Antibody changes at a tryptophan-bearing loop of a DUF2829 protein

A tryptophan, carried on a loop just past a helix, was the most distinctive residue of this site on the DUF2829 domain-containing protein from Methyloglobulus. The binder was an antibody Fv. All structures here were computed, and designs were ranked by their predicted interfaces, with no affinity ever measured.

Target: MNKSWSDSLKEATRQALQDCWPLSEDGCLHMKNGNGSFGTMRSGDLLDEKWLIKDKKTGAEYLYTSIDELIASGWAVD

Starting Fv: VH: EVQLQQSGPELVQPGASVKISCKTSGYTFTSYNMHWVKQSHGKSLEWIGGILPAIGYASYKQSFKDKATLTVDKSSSTAYMELNSLTSEDSAVYYCATGRLAYWGQGTLVTVSA VL: DILLTQSPAILSVSPGERVSFSCRASQSVSIILHWFQQRINGSPRLLIEYISRSVSGIPSRFSGSGSGTDFTLTINSVESEDIADYYCQQQYGSTMTFGSGTKLEIK

Here is the predicted structure of the unmutated complex.
């Protein structure tokens, strides 16, 4: 079933989104979901506070209204 | 007010290790990543590595992977950098910085005696 | 690693003059490029983030511009307190790199 992330990992996710660090060489922040999905967030979107995740497998895009909503939806830094 | 207070100067012999502290106040320690920067006399700034305080994950510039170790103590809001196997080339001022490099410590001078 | 070359190494200007600092990257960099000031015996001070974004507490006479491989920091009217070294800095992936630096002297 879905995994719940620890408070420390949720806090690290907030740090990475706010600081735009650490990024991979593809210019993206790599993300995982408790439901087993993986996604990416582009650095340009992060700078614009556009919380857009692209699913690595399906290419589906999910736009969140806040970091809190994104984390509550099960996303964390991978 | 955000403050990063680094430990004092170190005079050490070649081959020794040193551990520099960076005590923070005025913000929530786990809100920002912590970075460490080297500046040799008369030279530019060189990024050593960074750490995510919430989980202790560190990433290093390749040339520093075998030289530096970054750690944190969340209970005291303090970041640490240990430099091992010191040589004269490690003599420099070392800075901690946070808040996307908006806040810097005062620097710690490390002198490795010949 | 991306090399950031700043030129010239030394700029010498009179108070009130407009001065521009050049930063050239060895390959195209993202928008994650910042500018720092370092006065003698001081810690680096963030002036401009993300190429051209102002930083709270920094005088409006400082501005940044550029794209691709060529970036510029401008002081539109130099003051004596601006005597310092100036560095550009970029992030590529998780790795950060600083430029070679330009020293500003006031005549």

HC and LC mark residues of the binder's heavy and light chains, numbered sequentially along each chain; numbered residues without either label are the target's.

At the start, Trp21 sat among HC Asn33, HC His35, HC Leu52, HC Ser59, LC Gln91 and LC Met96. The heavy chain also covered the helix from Ser8 to Asp19, while the light chain followed the loop to Glu25 and reached Leu47 and Asp48 on another helix. A script made each set of changes on the best design so far, called the template, and each result was compared with that template.

1. LC Ile31 to Phe and LC Tyr50 to Trp enlarged residues in CDR-L1 and CDR-L2 that both rested on Leu47. The design ranked about level with the template, which stayed in place. Both rings still met Leu47, with the Phe also reaching Gly44 and the Trp reaching Cys20, so extra aromatic surface here apparently added little.

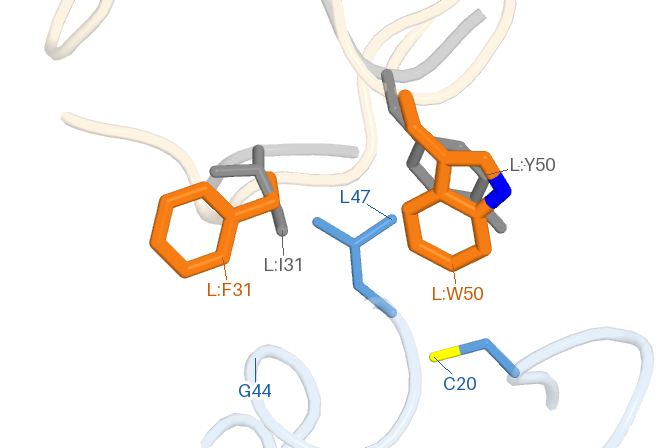
LC Ile31 to Phe and LC Tyr50 to Trp, with old side chains in gray, new ones in orange, and target Cys20, Gly44 and Leu47 in blue. In every panel, a dashed line is a polar contact in that particular model; the discussion ignores those that don't recur across predictions.

2. HC His35 to Phe replaced a CDR-H1 ring lying against Trp21. This ranked lower and was dropped. Phe still touched Trp21, though HC Thr30 no longer packed against Glu11. The smaller, polar histidine ring may have fitted better beside the indole, but the contacts did not establish why.

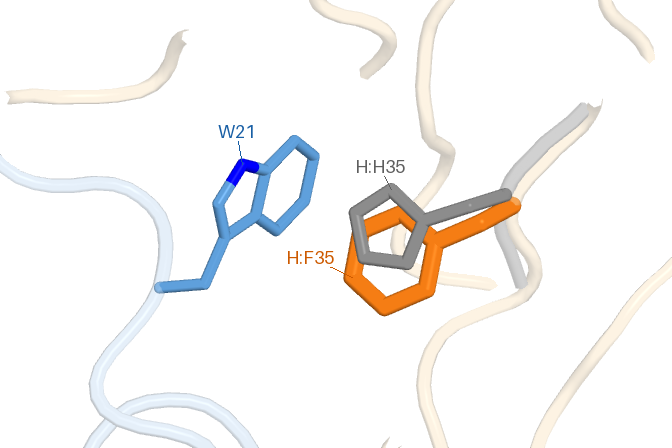
HC His35 to Phe beside target Trp21.

3. HC Leu52 to Phe was paired with LC Tyr92 to Asn. The leucine, in CDR-H2, had touched Gln15, Trp21 and Pro22, and the tyrosine, in CDR-L3, had touched Glu25. The pair ranked lower. Phe traded Gln15 for Ala12 and Ala16, while Asn found no stable partner. Either the rigid ring or the lost Glu25 contact could have been responsible.

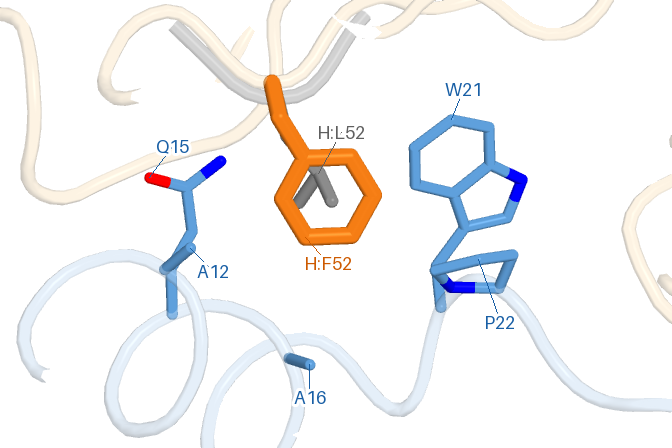
HC Leu52 to Phe among target Ala12, Gln15, Ala16, Trp21 and Pro22.

4. HC Leu52 to Trp, made alone, altered the same contact with Gln15, Trp21 and Pro22. It ranked far lower. The complex could not be modelled with confidence, leaving no new contacts to interpret. An indole was plausibly too bulky for this spot between the target's helix and loop.

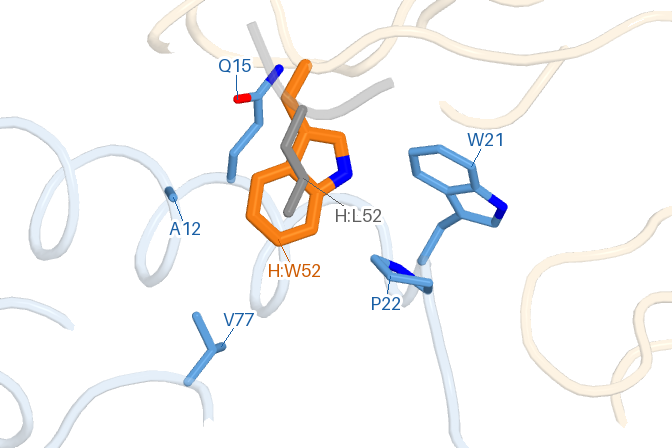
HC Leu52 to Trp with target Ala12, Gln15, Trp21, Pro22 and Val77.

5. LC Arg53 to Lys shortened a CDR-L2 side chain that formed a salt bridge with Asp48. The ranking hardly moved, and the template was retained. Lys kept the positive charge but made no lasting target contact, suggesting that this particular bridge contributed little.

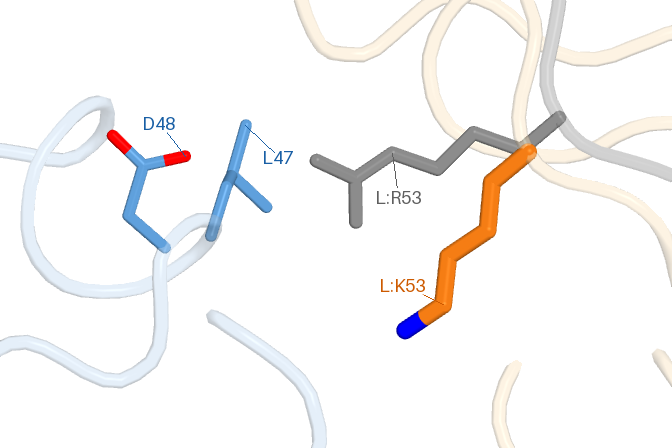
LC Arg53 to Lys near target Leu47 and Asp48.

6. HC Ala54 to Tyr came with LC Tyr50 to Phe; the alanine had sat against Glu11 and Ala12, and the tyrosine against Leu47. The result ranked lower. Phe retained Leu47, whereas the new Tyr lay on Ser8 and Glu11, HC Thr30 lost Glu11, and HC Leu52 lost Pro22. A large ring may have displaced its neighbors along the helix, though neither change was tested alone.

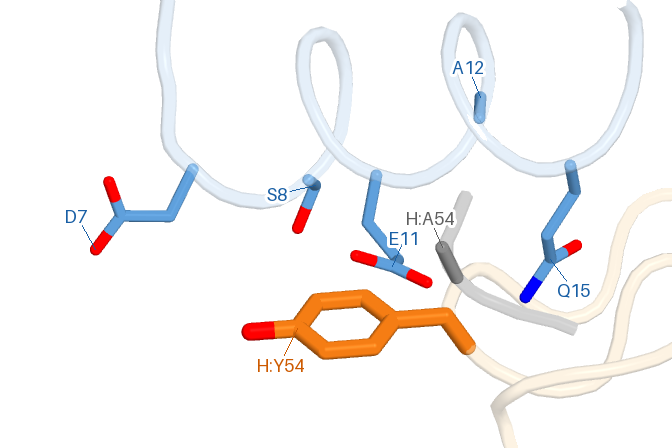
HC Ala54 to Tyr with target Ser8, Glu11, Ala12 and Gln15.

7. LC Ile31 to Arg and LC Val55 to Ile changed one residue touching Leu47 and another with no consistent target contact. This design ranked higher and became the template. Arg kept Leu47, hydrogen bonded to the Gly44 backbone and took over the Asp48 salt bridge from LC Arg53. Its long aliphatic stem and charged tip suited a leucine beside an aspartate. LC Ile55 still had no steady partner, making Arg the likelier, though unisolated, cause.

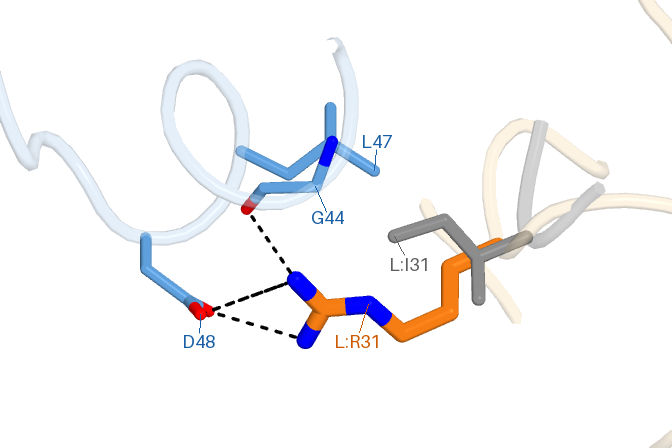
LC Ile31 to Arg with target Gly44, Leu47 and Asp48.

8. HC Asn33 to Ser trimmed a CDR-H1 residue that packed against Asp19 and Trp21 and hydrogen bonded to Asp19 and the Trp21 backbone. It ranked higher and was carried forward. Ser preserved the Asp19 hydrogen bonds and touched Gln15 and Trp21, giving up the bond to the latter. HC Ser31 gained a backbone hydrogen bond to Gln18, so the smaller side chain perhaps let the loop settle better against the helix.

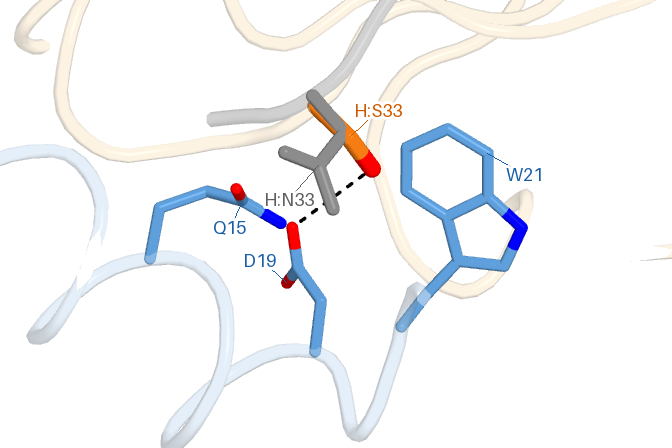
HC Asn33 to Ser with target Gln15, Asp19 and Trp21.

9. LC Gly93 to Ser added a side chain where CDR-L3 only grazed Leu23, Ser24 and Glu25. The design ranked far lower. Ser merely brushed Leu23 and Ser24, but LC Tyr92 switched from Glu25 to Gly27, and LC Ile32 lost Leu47. Glycine can adopt backbone angles that strain other residues, and the loop may have depended on that freedom.

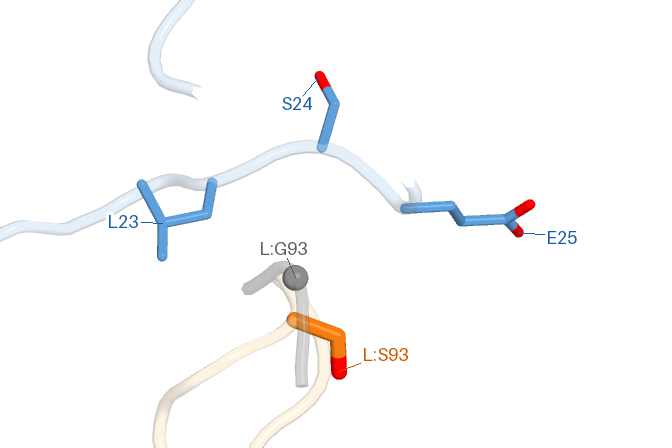
LC Gly93 to Ser beside target Leu23, Ser24 and Glu25.

10. LC Gly93 to Tyr and LC Ser94 to Pro changed that glycine and its neighbor, which had touched Pro22 and made backbone hydrogen bonds with Trp21 and Leu23. Together they ranked lower. Tyr only skimmed Glu25, and Pro lay against Ser24 and Glu25 without those bonds. Proline lacks a backbone NH, so broken pairing with the target loop was a plausible cost, as was losing the glycine.

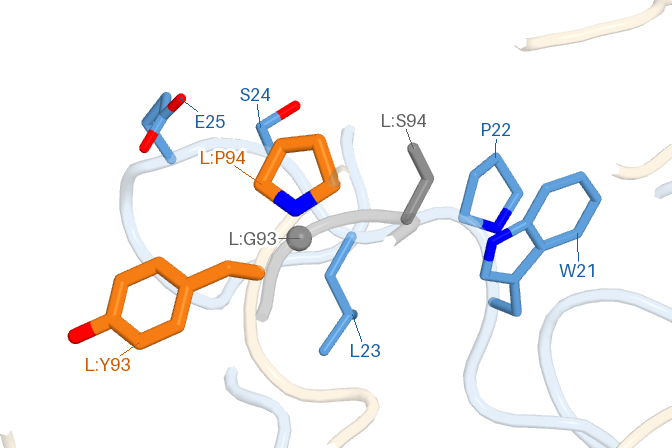
LC Gly93 to Tyr and LC Ser94 to Pro along target Trp21 through Glu25.

11. HC Tyr32 to His was combined with HC Leu52 to Met. The tyrosine had made only glancing contact with Gln15, Qln18's helix neighbor Asp19 and Gln18 itself, while the leucine touched Gln15, Trp21 and Pro22. The combination ranked higher, and both changes entered the template. His packed against Gln18 and Asp19 and hydrogen bonded to Asp19; Met lay along Ala12, Gln15 and Pro22; and framework HC Lys74 bonded to Ser8. A new partner for the carboxylate and a flexible chain beside the helix could each have helped.

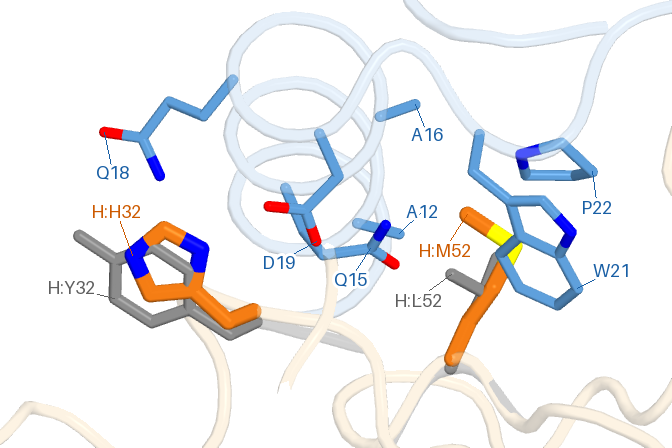
HC Tyr32 to His and HC Leu52 to Met with target Ala12, Gln15, Gln18, Asp19, Trp21 and Pro22.

12. HC Ser33 to Ile and HC Ser59 to Phe replaced serines bordering Trp21, the first of which also touched Gln15 and bonded to Asp19. This ranked lower. Both new residues met Trp21, and Phe added Pro22, but Ile could bond to Asp19 only through its backbone. Added hydrophobic contact apparently did not make up for the lost hydroxyl or for possible crowding.

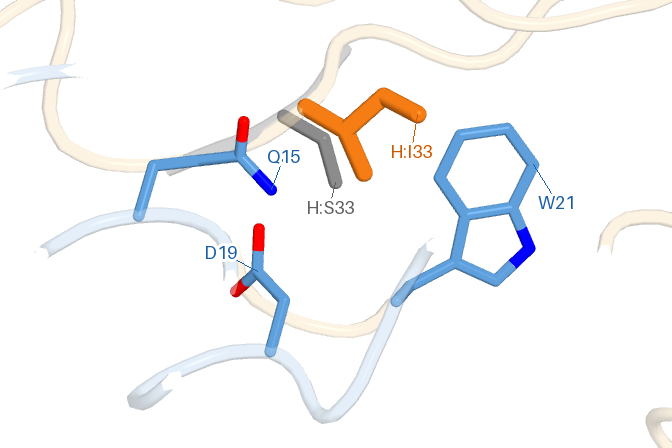
HC Ser33 to Ile with target Gln15, Asp19 and Trp21.

13. HC Gly50 to Val accompanied LC Arg53 to Tyr. The glycine, in CDR-H2, had scarcely reached Trp21, and the arginine had bonded to the Leu47 backbone. The design ranked far lower. Tyr made no stable contact. Val pressed on Trp21, which left HC Ser33, HC His35 and HC Ser59 for HC Met52 and HC Tyr57. The branched side chain probably pushed the indole out of position, although the light chain change may have contributed.

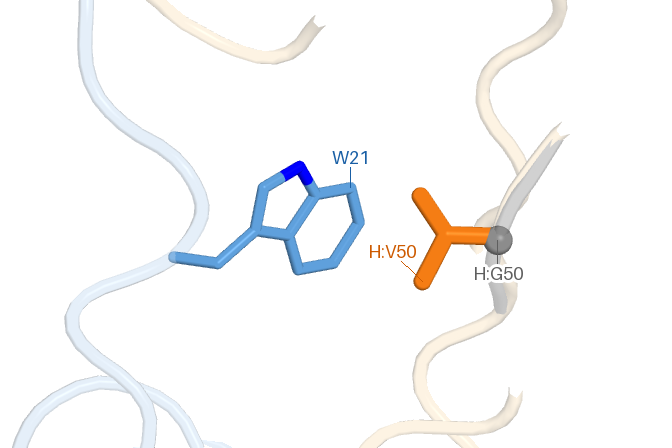
HC Gly50 to Val beside target Trp21.

14. HC Arg100 to Gly removed a CDR-H3 side chain that leaned on Asp19. With the ranking essentially unchanged, the template kept its arginine. Gly hardly reached Asp19, and HC His32 lost its packing with Gln18, so neither contact seemed decisive.

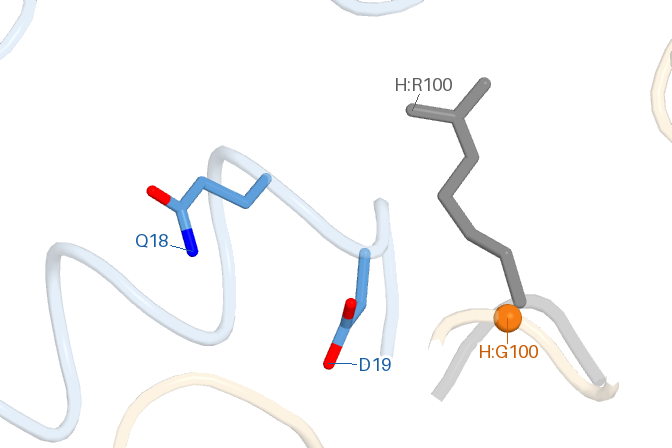
HC Arg100 to Gly near target Gln18 and Asp19.

15. HC Ser33 to Asn and LC Arg31 to Gln changed the serine contacting Gln15, Asp19 and Trp21 and the arginine spanning Leu47 and Asp48. The pair ranked lower. Asn packed against the serine's partners but lacked the side-chain bond to Asp19, while Gln kept Leu47 without a salt bridge. Both losses fitted designs 7 and 8, though their shares could not be separated.

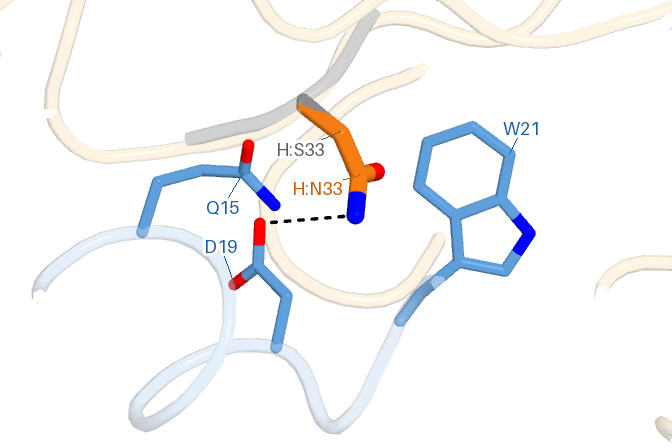
HC Ser33 to Asn with target Gln15, Asp19 and Trp21.

16. HC Gly99 to Met put a long side chain at a CDR-H3 position in faint contact with Asp19. It ranked about the same and was not adopted. Met found no steady target contact, which suggested room for a side chain but little to gain from one.

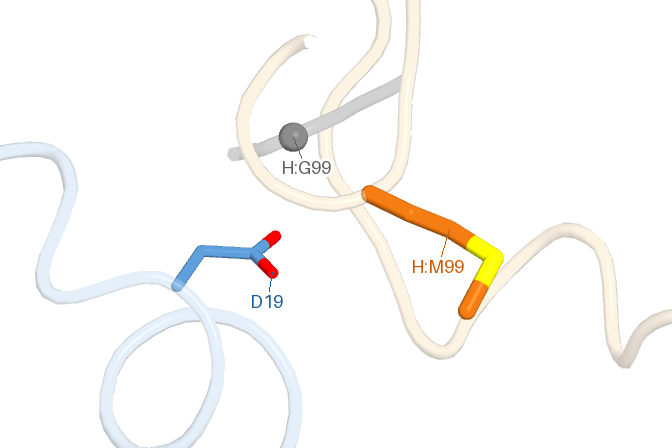
HC Gly99 to Met near target Asp19.

17. HC Gly50 to Ser changed only the glycine at the edge of Trp21. The design ranked alongside the template and did not replace it. Ser packed against Trp21, as did HC Met52, and the indole kept its other neighbors. A small, unbranched residue seemed to fit the available space.

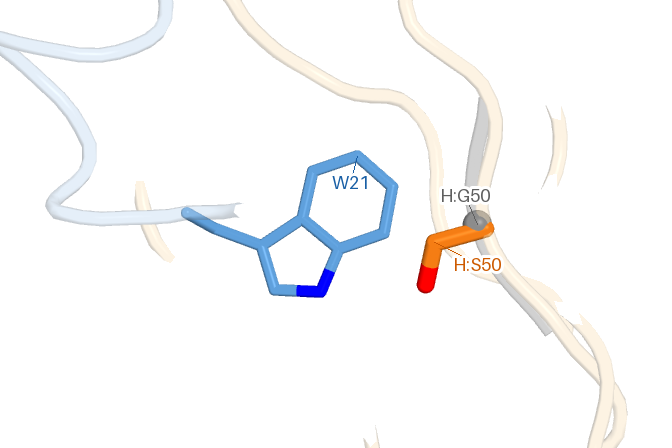
HC Gly50 to Ser beside target Trp21.

18. HC Gly50 to Glu and LC Ile32 to Pro changed that same glycine near Trp21 and a CDR-L1 residue resting on Leu47. This ranked far lower. The binder shifted on the target: Glu packed against and hydrogen bonded to Trp21, Pro met Leu23, HC Ser33 lost Trp21, and HC Met52 lost Pro22. A large charged group in the pocket, a proline reshaping its loop, or both could have caused the drop.

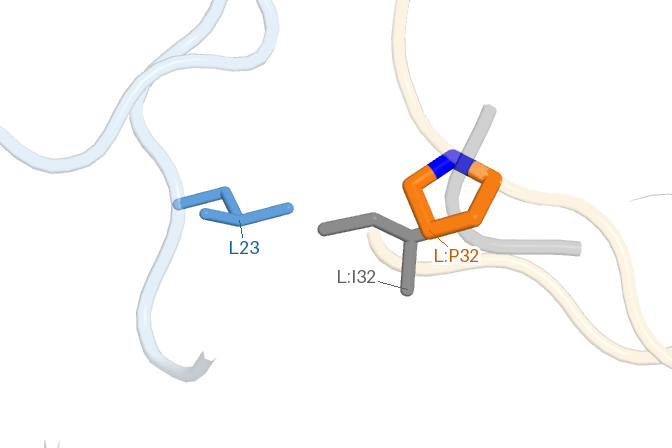
LC Ile32 to Pro near target Leu23, with the old binder superimposed on the new pose.

The best overall was design 11, which ranked far higher than the starting Fv and had a confidently predicted interface. It carried LC Ile31 to Arg, LC Val55 to Ile, HC Asn33 to Ser, HC Tyr32 to His and HC Leu52 to Met.

Final Fv: VH: EVQLQQSGPELVQPGASVKISCKTSGYTFTSHSMHWVKQSHGKSLEWIGGIMPAIGYASYKQSFKDKATLTVDKSSSTAYMELNSLTSEDSAVYYCATGRLAYWGQGTLVTVSA VL: DILLTQSPAILSVSPGERVSFSCRASQSVSRILHWFQQRINGSPRLLIEYISRSISGIPSRFSGSGSGTDFTLTINSVESEDIADYYCQQQYGSTMTFGSGTKLEIK

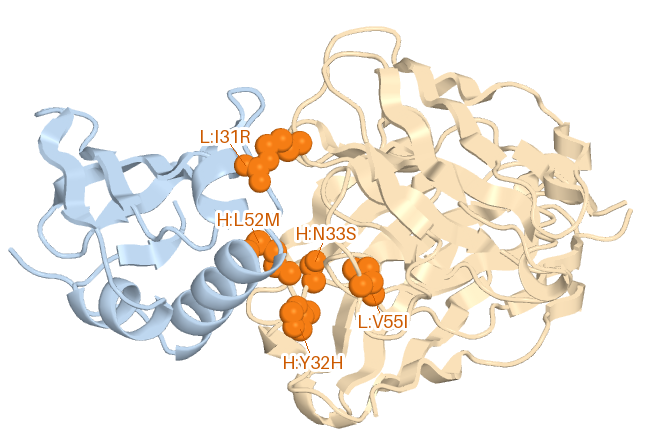
The whole final complex, with the target in pale blue, the binder in pale orange and side chains that differ from the start as orange spheres.

The predictions favored an uncrowded pocket for Trp21, lined by HC Ser33, HC His35, HC Ser59 and LC Met96, with Gly or Ser at HC position 50. Asp19 was best served by compact hydrogen bonding partners, HC Ser33 and probably HC His32. Along the helix, the top design used flexible HC Met52 and small HC Ala54. On the light chain, the predictions favored LC Arg31 spanning Leu47 and Asp48, and LC Gly93 beside an LC Ser94 free to pair with the target's backbone.

The clearest things to avoid were Phe at HC position 35, Trp at HC position 52 and replacing LC Gly93. Paired changes also cast doubt on Val or Glu at HC position 50, aromatics at HC positions 52 and 54, and prolines in the contacting light chain loops. Overall, small polar groups and a well-placed charge fared better in the predictions than added bulk.